Side-chain changes in a nanobody designed against a regulator of competence-specific genes

The target is a regulator of competence-specific genes from Pseudomonadota, and the sequence used may be a single domain of it. The site is formed by helices and adjoining loops, including the C-terminal tail, and mixes nonpolar residues with polar and charged ones.

Target sequence: MPLRRPPVPSTTPRATGEPALAALPGLGPKSQAMLAAAGIPDLTTLRRLGSVAAYARVKRSDPRASLNLLWGLEAALTGLPWQTVAREHRTSLLLALDALEEFGAPKTPRR

Starting binder, a 123-residue nanobody (VHH): EVQLVESGGGLVQPGGSLRLSCAASGFTFSDDNMYWVRQAPGKGLEWVSEIKRNSGSTKYADSVEGRFTISRDNAKNTLYLQMNSLRPEDTAVYYCAKLERPSGGYQHVYLSRGQGTLVTVSS

Predicted starting complex, target first:
């Protein structure tokens, strides 16, 4: 029977040339793990969903997720410091989250 | 294009009342949750109230609950905010707002608002 595999380094490439989620400003290894568990393994998926839909998905799979994750996701996507997001963008983000929770799940875009 | 035009602001004494209106166009007004938000001098944007598209159910910030009433008239594409028992801390520019979804869904949602109407509560 076949070959031992060498230990796999954690440097397995994500989509060509993109950084790992934990390397993004505002996110870290805990955030990356929570995102992966919610089916958001990479920046391409995170950008497609946006911060609000991504947070809502994580919150559904891990109810202990806090709003700090939402601030971090928005910071990662916008390049703003997460403290700036939490102070200056919270109203827009919370209103968007509230609207999304009214429908239960992220809507698929329609033609 | 979405257009929201607020009106009804002005100078009022503490304890007074004002009614704000918001004329909406460029979208199907009845399909959207609508919001009032405000910005006091030197402060960030603060959520004030929400009215749901379907049932007209309402929510209020703790600071205004019991004093303010949000309502909508879908036939006239108009959102209202009745403000009673006004206090100096209610002084702000008030904005009518809705969430925008440029490509559908909730990706990159942002808050669209009008030019605002100034409410000054002078003690």
């Amino acid at each position: 029977m076949p070959l031992r595999r060498p230990p796999v380094p954690s440097t397995t490439p994500r989509a060509t040339g993109e950084p790992a989620l934990a390397a993004l400003p505002g996110l870290g290894p805990k955030s990356q793990a929570m995102l992966a568990a919610a089916g958001i393994p990479d920046l391409t998926t995170l950008r497609r969903l946006g911060s609000v839909a991504a947070y809502a998905r994580v919150k559904r799979s891990d109810p202990r997720a806090s709003l700090n994750l939402l601030w971090g996701l928005e910071a990662a996507l916008t390049g703003l410091p997460w403290q700036t997001v939490a102070r200056e963008h919270r109203t827009s983000l919370l209103l968007a989250l509230d609207a999304l929770e009214e429908f239960g799940a992220p809507k698929t875009p329609r033609r | 294009e979405v257009q929201l035009v607020e009106s009804g602001g002005g100078l009022v004494q503490p304890g007074g009342s004002l009614r704000l209106s918001c004329a909406a166009s460029g979208f199907t007004f009845s399909d959207d949750n609508m919001y009032w938000v405000r910005q006091a001098p030197g402060k960030g944007l603060e959520w004030v109230s929400e009215i749901k598209r379907n049932s007209g159910s309402t929510k209020y910030a703790d600071s205004v609950e019991g004093r303010f009433t949000i309502s909508r008239d879908n036939a006239k594409n108009t959102l209202y905010l009745q403000m009673n028992s006004l206090r100096p801390e209610d002084t702000a520019v008030y904005y009518c707002a809705k969430l925008e979804r440029p490509s559908g869904g909730y990706q990159h949602v942002y808050l669209s608002r009008g030019q605002g109407t100034l409410v000054t509560v002078s003690s």

Numbering runs sequentially along each chain and follows no antibody scheme. All structures and outcomes here are computed, and none has been checked by experiment. Each candidate makes changes to the binder that is the running best, initially the starting design, and is compared with it.

Candidate 1, p.Tyr106His + p.Leu111Val, comes out behind in the prediction. Both changes put smaller, less hydrophobic side chains in CDR3, the third complementarity-determining loop. Neither this candidate nor the starting design can be placed reliably on the target, so no contact explains the result.

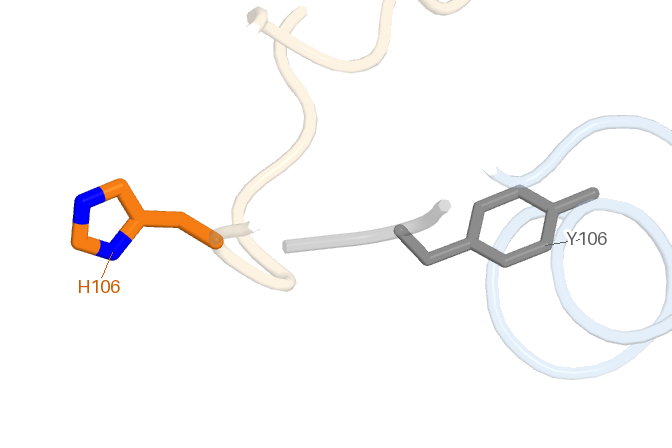
The p.Tyr106His change, with the old binder laid onto the new pose, the old side chain gray and the new one orange; target residues, blue in close-ups, are too distant to be drawn. Dashes in these pictures mark polar contacts in a single prediction; the text goes by what most predictions agree on, which may be fewer bonds.

Candidate 2, p.Asn54Arg + p.Leu99Met, is predicted to diminish binding. It adds a positive charge to CDR2 and swaps a branched CDR3 side chain for a more flexible one. Its position on the target is uncertain, leaving the cause open.

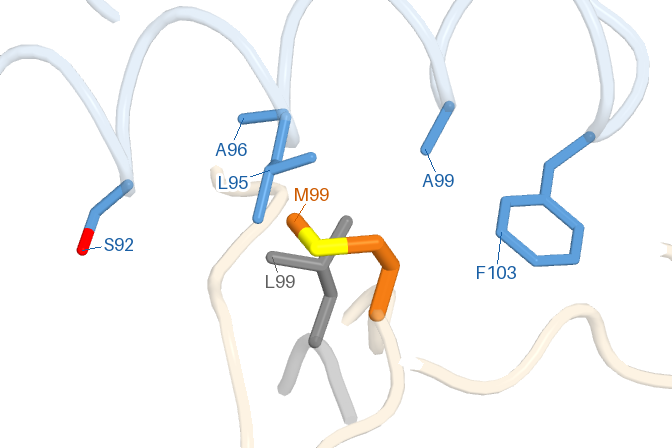
The p.Leu99Met change with target Ser92, Leu95, Ala96, Ala99 and Phe103.

With p.Leu99Phe + p.Gln107Ile, candidate 3 falls behind the starting design in the prediction. CDR3 gains an aromatic ring and trades a polar amide for a branched hydrocarbon, but the added nonpolar surface yields no well-defined complex.

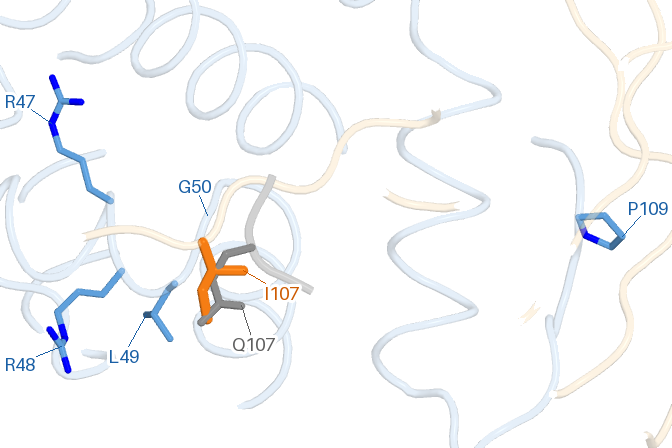
The p.Gln107Ile change with target Arg47, Arg48, Leu49, Gly50 and Pro109.

Candidate 4 carries p.Arg53Ser + p.Leu111Ile and is predicted to diminish binding. CDR2 loses a long, positive side chain, while the branch point at CDR3 position 111 moves nearer the backbone. There is no dependable pose to interpret.

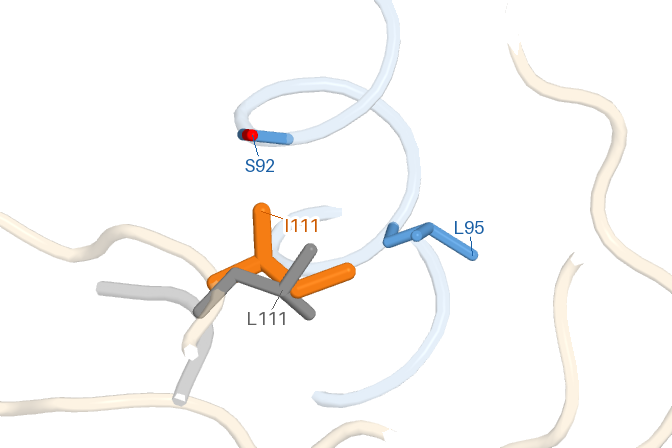
The p.Leu111Ile change with target Ser92 and Leu95.

For candidate 5, p.Tyr35Gln + p.His108Tyr, the prediction is diminished binding. An aromatic ring leaves CDR1 and a larger ring replaces histidine in CDR3. Placement stays unresolved, and the two effects cannot be separated.

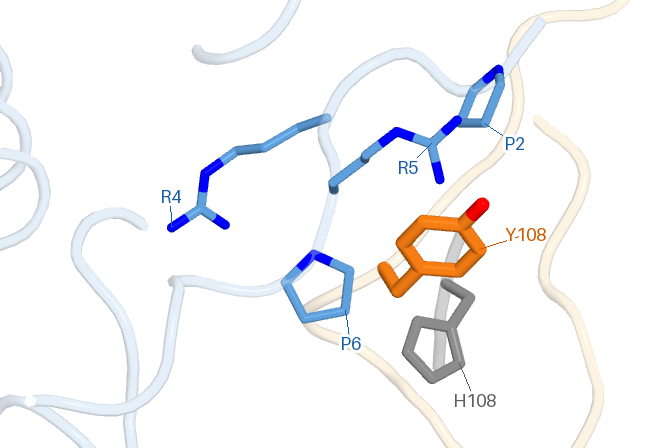
The p.His108Tyr change, with the old binder laid onto the new pose, beside target Pro2, Arg4, Arg5 and Pro6.

Candidate 6, p.Lys59Val + p.Leu99His, comes out behind in the prediction. It removes a positive charge from CDR2 and makes CDR3 position 99 more polar, again without trustworthy contacts. The starting design remains the running best.

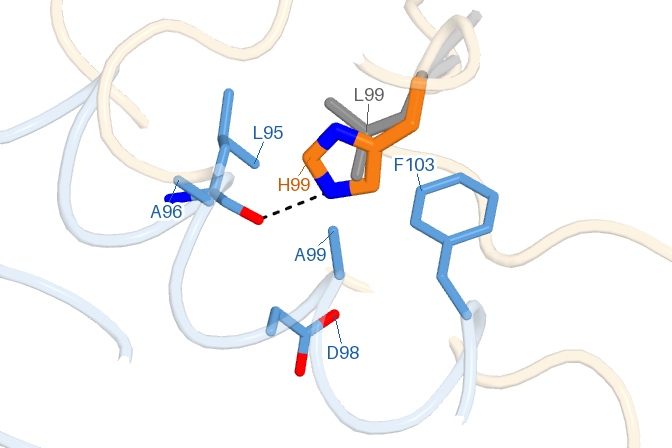
The p.Leu99His change, with the old binder laid onto the new pose, beside target Leu95, Ala96, Asp98, Ala99 and Phe103.

Candidate 7, p.Arg101Tyr + p.Pro102Arg, comes out ahead in the prediction and becomes the running best. The binder now has a defined pose, although in CDR3 its Tyr101 only grazes target Ala99 and its Arg102 finds no consistent partner. Replacing proline, which restricts the backbone, may let the loop settle differently, but neither change is tested alone.

In this pose, binder Tyr35, Leu99 and Leu111 gather around target Leu95, and binder Lys52 and Lys59 pair with target Asp98. The backbone of binder Gln107 hydrogen-bonds to that of target Arg47.

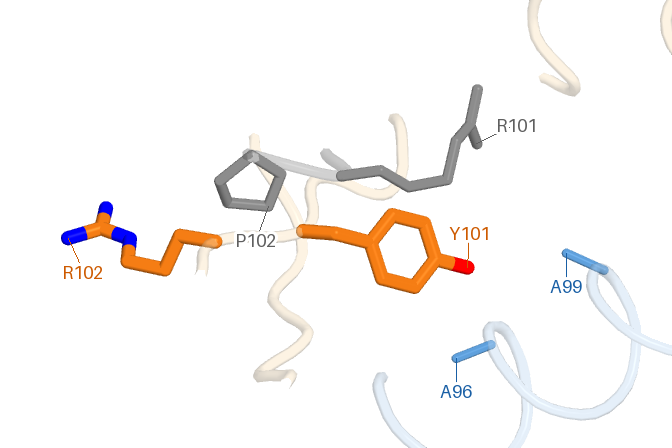
The p.Arg101Tyr + p.Pro102Arg changes with target Ala96 and Ala99.

Candidate 8, p.Arg53Asn + p.Gly105Leu, is about level with the running best in the prediction and is not kept. The shorter side chain at CDR2 position 53 gives up faint contacts with target Glu102 and Phe103, while leucine in CDR3 brushes target Arg47 as glycine did. Binder Leu45 gains packing against target Thr91, perhaps offsetting the loss of the hydrogen bond from binder Asn33 to target Glu102 and the salt bridge from binder Lys52 to target Asp98.

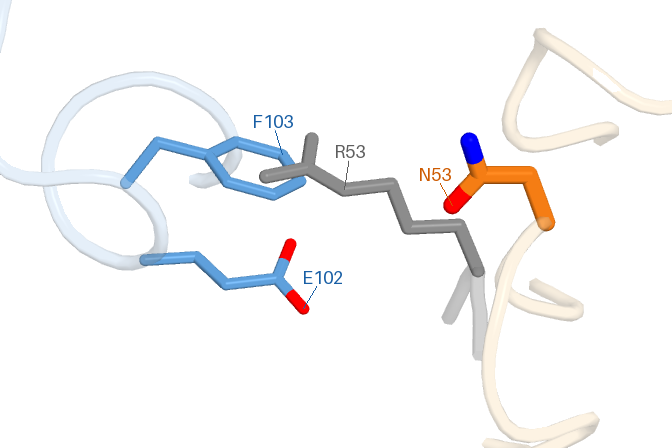
The p.Arg53Asn change with target Glu102 and Phe103.

Candidate 9, p.Arg53Asn + p.Tyr101Val, is predicted to diminish binding. Both original side chains touch the target only lightly, yet the pose becomes uncertain. Because p.Arg53Asn is tolerated in candidate 8, loss of the tyrosine is the likelier cause, possibly through the shape of CDR3.

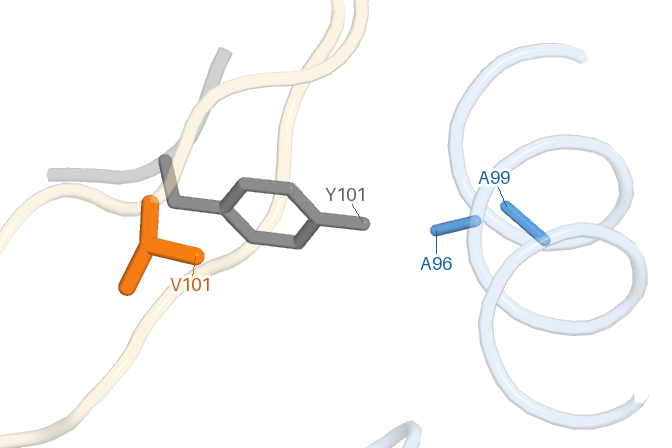
The p.Tyr101Val change with target Ala96 and Ala99.

With p.Tyr35Asp + p.Asn54Leu + p.Leu99Gly, candidate 10 comes out far behind in the prediction and cannot be placed reliably. In the running best, binder Tyr35 rests on target Leu95, binder Leu99 covers target Leu95 and Ala96, and binder Asn54 just reaches target Arg111. Stripping two large side chains from one nonpolar patch could explain the drop, and glycine may also loosen CDR3.

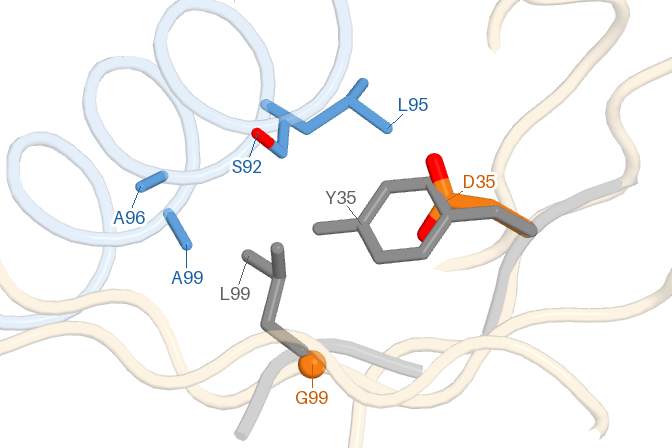
The p.Tyr35Asp + p.Leu99Gly changes, with the variant laid onto the earlier pose, beside target Ser92, Leu95, Ala96 and Ala99.

Candidate 11, p.Lys52His + p.Ser55Glu, leaves predicted binding about unchanged and is set aside. In CDR2, Lys52 forms salt bridges with target Asp98 and Glu102 and lies against the latter. In a shifted pose, histidine offers a hydrogen bond to target Glu102, while binder position 55 still makes no lasting contact. A polar contact may therefore be able to stand in for these charge pairs.

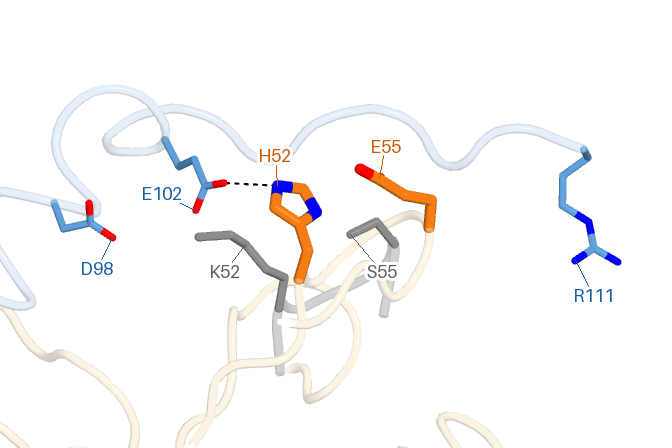
The p.Lys52His + p.Ser55Glu changes with target Asp98, Glu102 and Arg111.

Candidate 12, p.Asn54Glu + p.Tyr110Leu, roughly ties in the prediction, so candidate 7 stays the running best. It loses glancing contacts from CDR2 position 54 to target Arg111 and from CDR3 position 110 to target Ser92, which suggests that these contribute little.

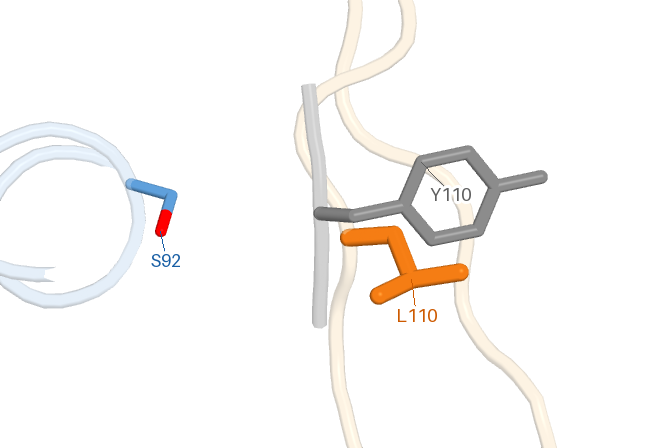
The p.Tyr110Leu change with target Ser92.

The changes in candidate 13, p.Asn33Leu + p.Leu111Ile, are predicted to diminish binding. At CDR1 position 33, a hydrogen bond to target Glu102 gives way to packing against target Ala99 and Glu102. Binder Ile111 keeps the contacts with target Ser92 and Leu95 and adds Thr91. However, the pose shifts, breaking the salt bridge from binder Lys52 to target Asp98 and the backbone bond from binder Gln107 to target Arg47. The extra packing apparently does not repay the lost polar contacts.

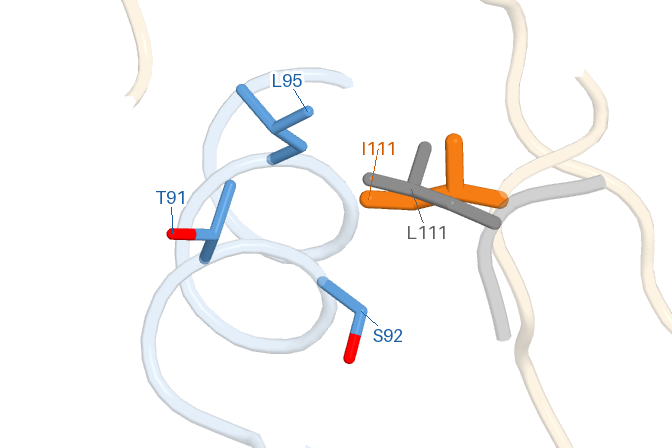
The p.Leu111Ile change with target Thr91, Ser92 and Leu95.

Candidate 14, p.Lys52Tyr + p.Lys59His + p.Tyr106Gln, is predicted to diminish binding greatly, and no clear pose remains. It removes both CDR2 lysines that pair with the target's acidic patch at Asp98 and Glu102. It also removes binder Tyr106, which lies against target Arg47, Leu77 and Thr78 and hydrogen-bonds to the Leu77 backbone. Losing charge pairing and aromatic packing together probably releases two anchors, though their shares are unknown.

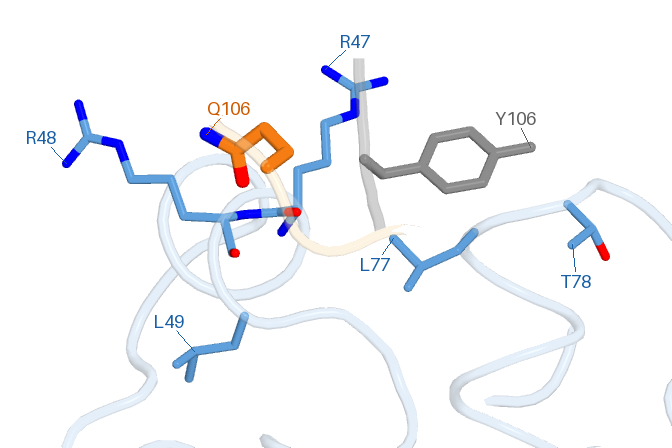
The p.Tyr106Gln change, with the variant laid onto the earlier pose, beside target Arg47, Arg48, Leu49, Leu77 and Thr78.

Candidate 15, p.Gly104Ile + p.Gln107Leu, comes out far ahead in the prediction and is the new running best. In CDR3, Leu107 keeps the backbone bond to target Arg47 and adds packing against target Leu49, a nonpolar neighbour that plausibly suits leucine better than glutamine. Binder Ile104, like the glycine before it, has no stable target contact but might stiffen the loop. As the pose shifts, binder Arg53 settles against target Phe103, while the links from binder Asn33 to target Glu102 and from binder Lys52 to target Asp98 are lost.

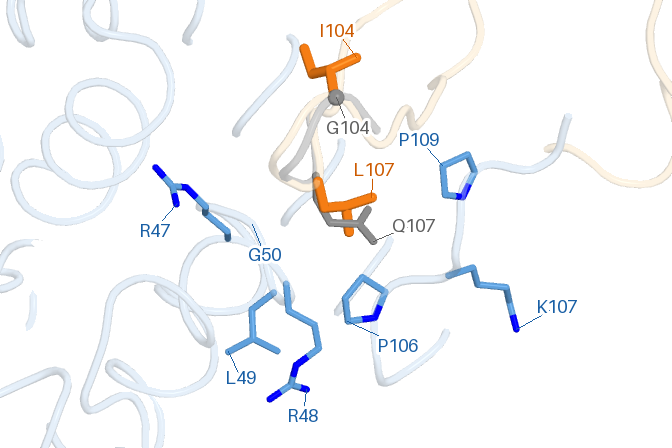
The p.Gly104Ile + p.Gln107Leu changes with target Arg47 to Gly50, Pro106, Lys107 and Pro109.

Candidate 16, p.Tyr35Asp + p.Asn54Gly + p.Ser103Phe, is predicted to boost binding greatly and takes over as the running best. Binder Asp35 still lies against target Leu95, and binder Gly54 drops a faint contact with target Phe103. The new CDR3 phenylalanine skims target Arg47, Arg48 and Pro109, where serine had no steady partner.

These modest differences hardly explain the gain, which may be indirect. Binder Asp32 now forms a salt bridge with target Lys107, binder Lys52 regains target Asp98, and binder Leu99 extends its packing to target Ser92. Since p.Tyr35Asp also appears in candidate 10, its effect may depend on context, or that earlier drop may owe more to the other changes, particularly p.Leu99Gly.

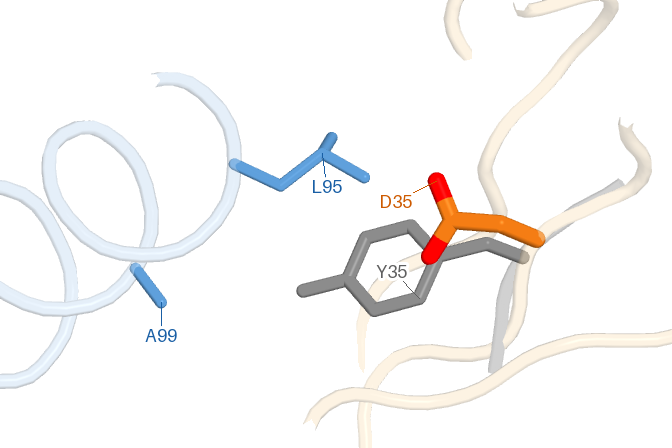
The p.Tyr35Asp change with target Leu95 and Ala99.

Candidate 17, p.Asn33Trp + p.Arg53Tyr + p.Val109His, comes out far behind in the prediction. Binder Trp33 presses on target Ala99 and Glu102, whereas asparagine made only light contacts, and binder His109 reaches target Val52 as well as Ala96. Binder Tyr53, however, loses the arginine's packing against target Phe103. The pose shifts, giving binder Leu45 a backbone hydrogen bond to target Thr91 but breaking both salt bridges gained in candidate 16 and parting binder Tyr101 from target Pro109. The added bulk may push the binder out of register.

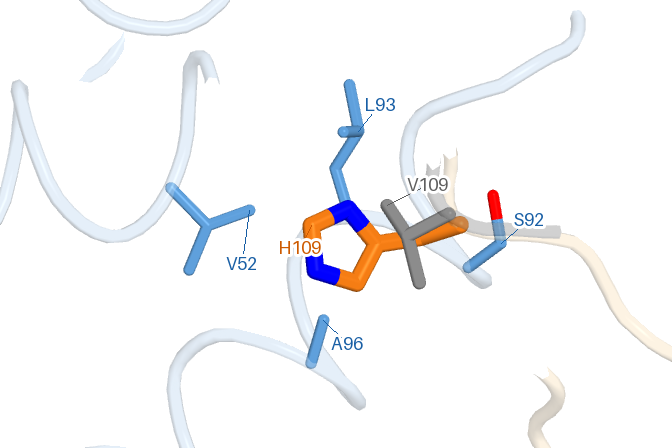
The p.Val109His change with target Val52, Ser92, Leu93 and Ala96.

The overall best is candidate 16, which comes out far ahead of the start in the prediction and has a confidently modelled interface. It carries p.Tyr35Asp + p.Asn54Gly + p.Arg101Tyr + p.Pro102Arg + p.Ser103Phe + p.Gly104Ile + p.Gln107Leu.

Final sequence: EVQLVESGGGLVQPGGSLRLSCAASGFTFSDDNMDWVRQAPGKGLEWVSEIKRGSGSTKYADSVEGRFTISRDNAKNTLYLQMNSLRPEDTAVYYCAKLEYRFIGYLHVYLSRGQGTLVTVSS

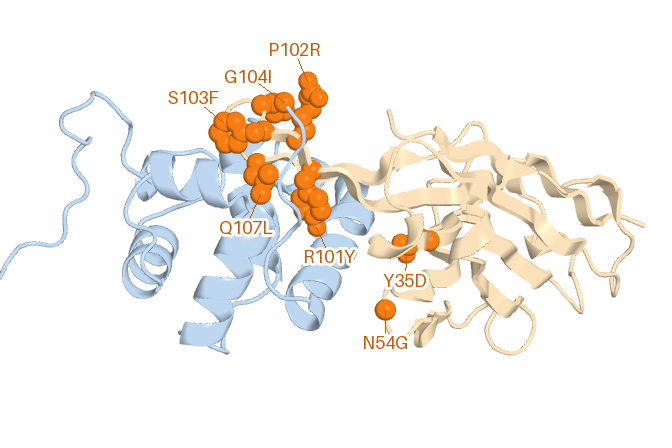
The whole final complex, with the target pale blue, the binder pale orange and side chains that differ from the start as orange spheres.

The predictions favor a binder that covers the target helix around Ser92, Leu95 and Ala96 with nonpolar side chains, here Leu99, Val109 and Leu111 of CDR3 and framework Trp47. On the neighbouring surface, they favor binder Leu107 against target Leu49 and Pro109, with its backbone bonded to target Arg47. Aromatic rings complete the CDR3 contact, with binder Tyr106 on target Arg47, Leu77 and Thr78, and binder Tyr101 on target Pro106, Lys107 and Pro109.

Around this packing, the favored design mostly matches charges. Binder Lys52 and Lys59 meet the target's Asp98 and Glu102 patch, although binder Glu50 leaves a like charge near target Asp98. Binder Asp32 pairs with target Lys107, supported by a backbone hydrogen bond from binder Asp31, and binder Arg53 lies against target Phe103.

Because the changes come in groups, preferences at single positions remain inferences. With that caution, the predictions argue against replacing binder Leu99, shrinking Tyr101, or removing both CDR2 lysines together with Tyr106. They also disfavor bulky nonpolar side chains at binder position 33, where added local packing comes with a shifted pose and lost polar contacts elsewhere.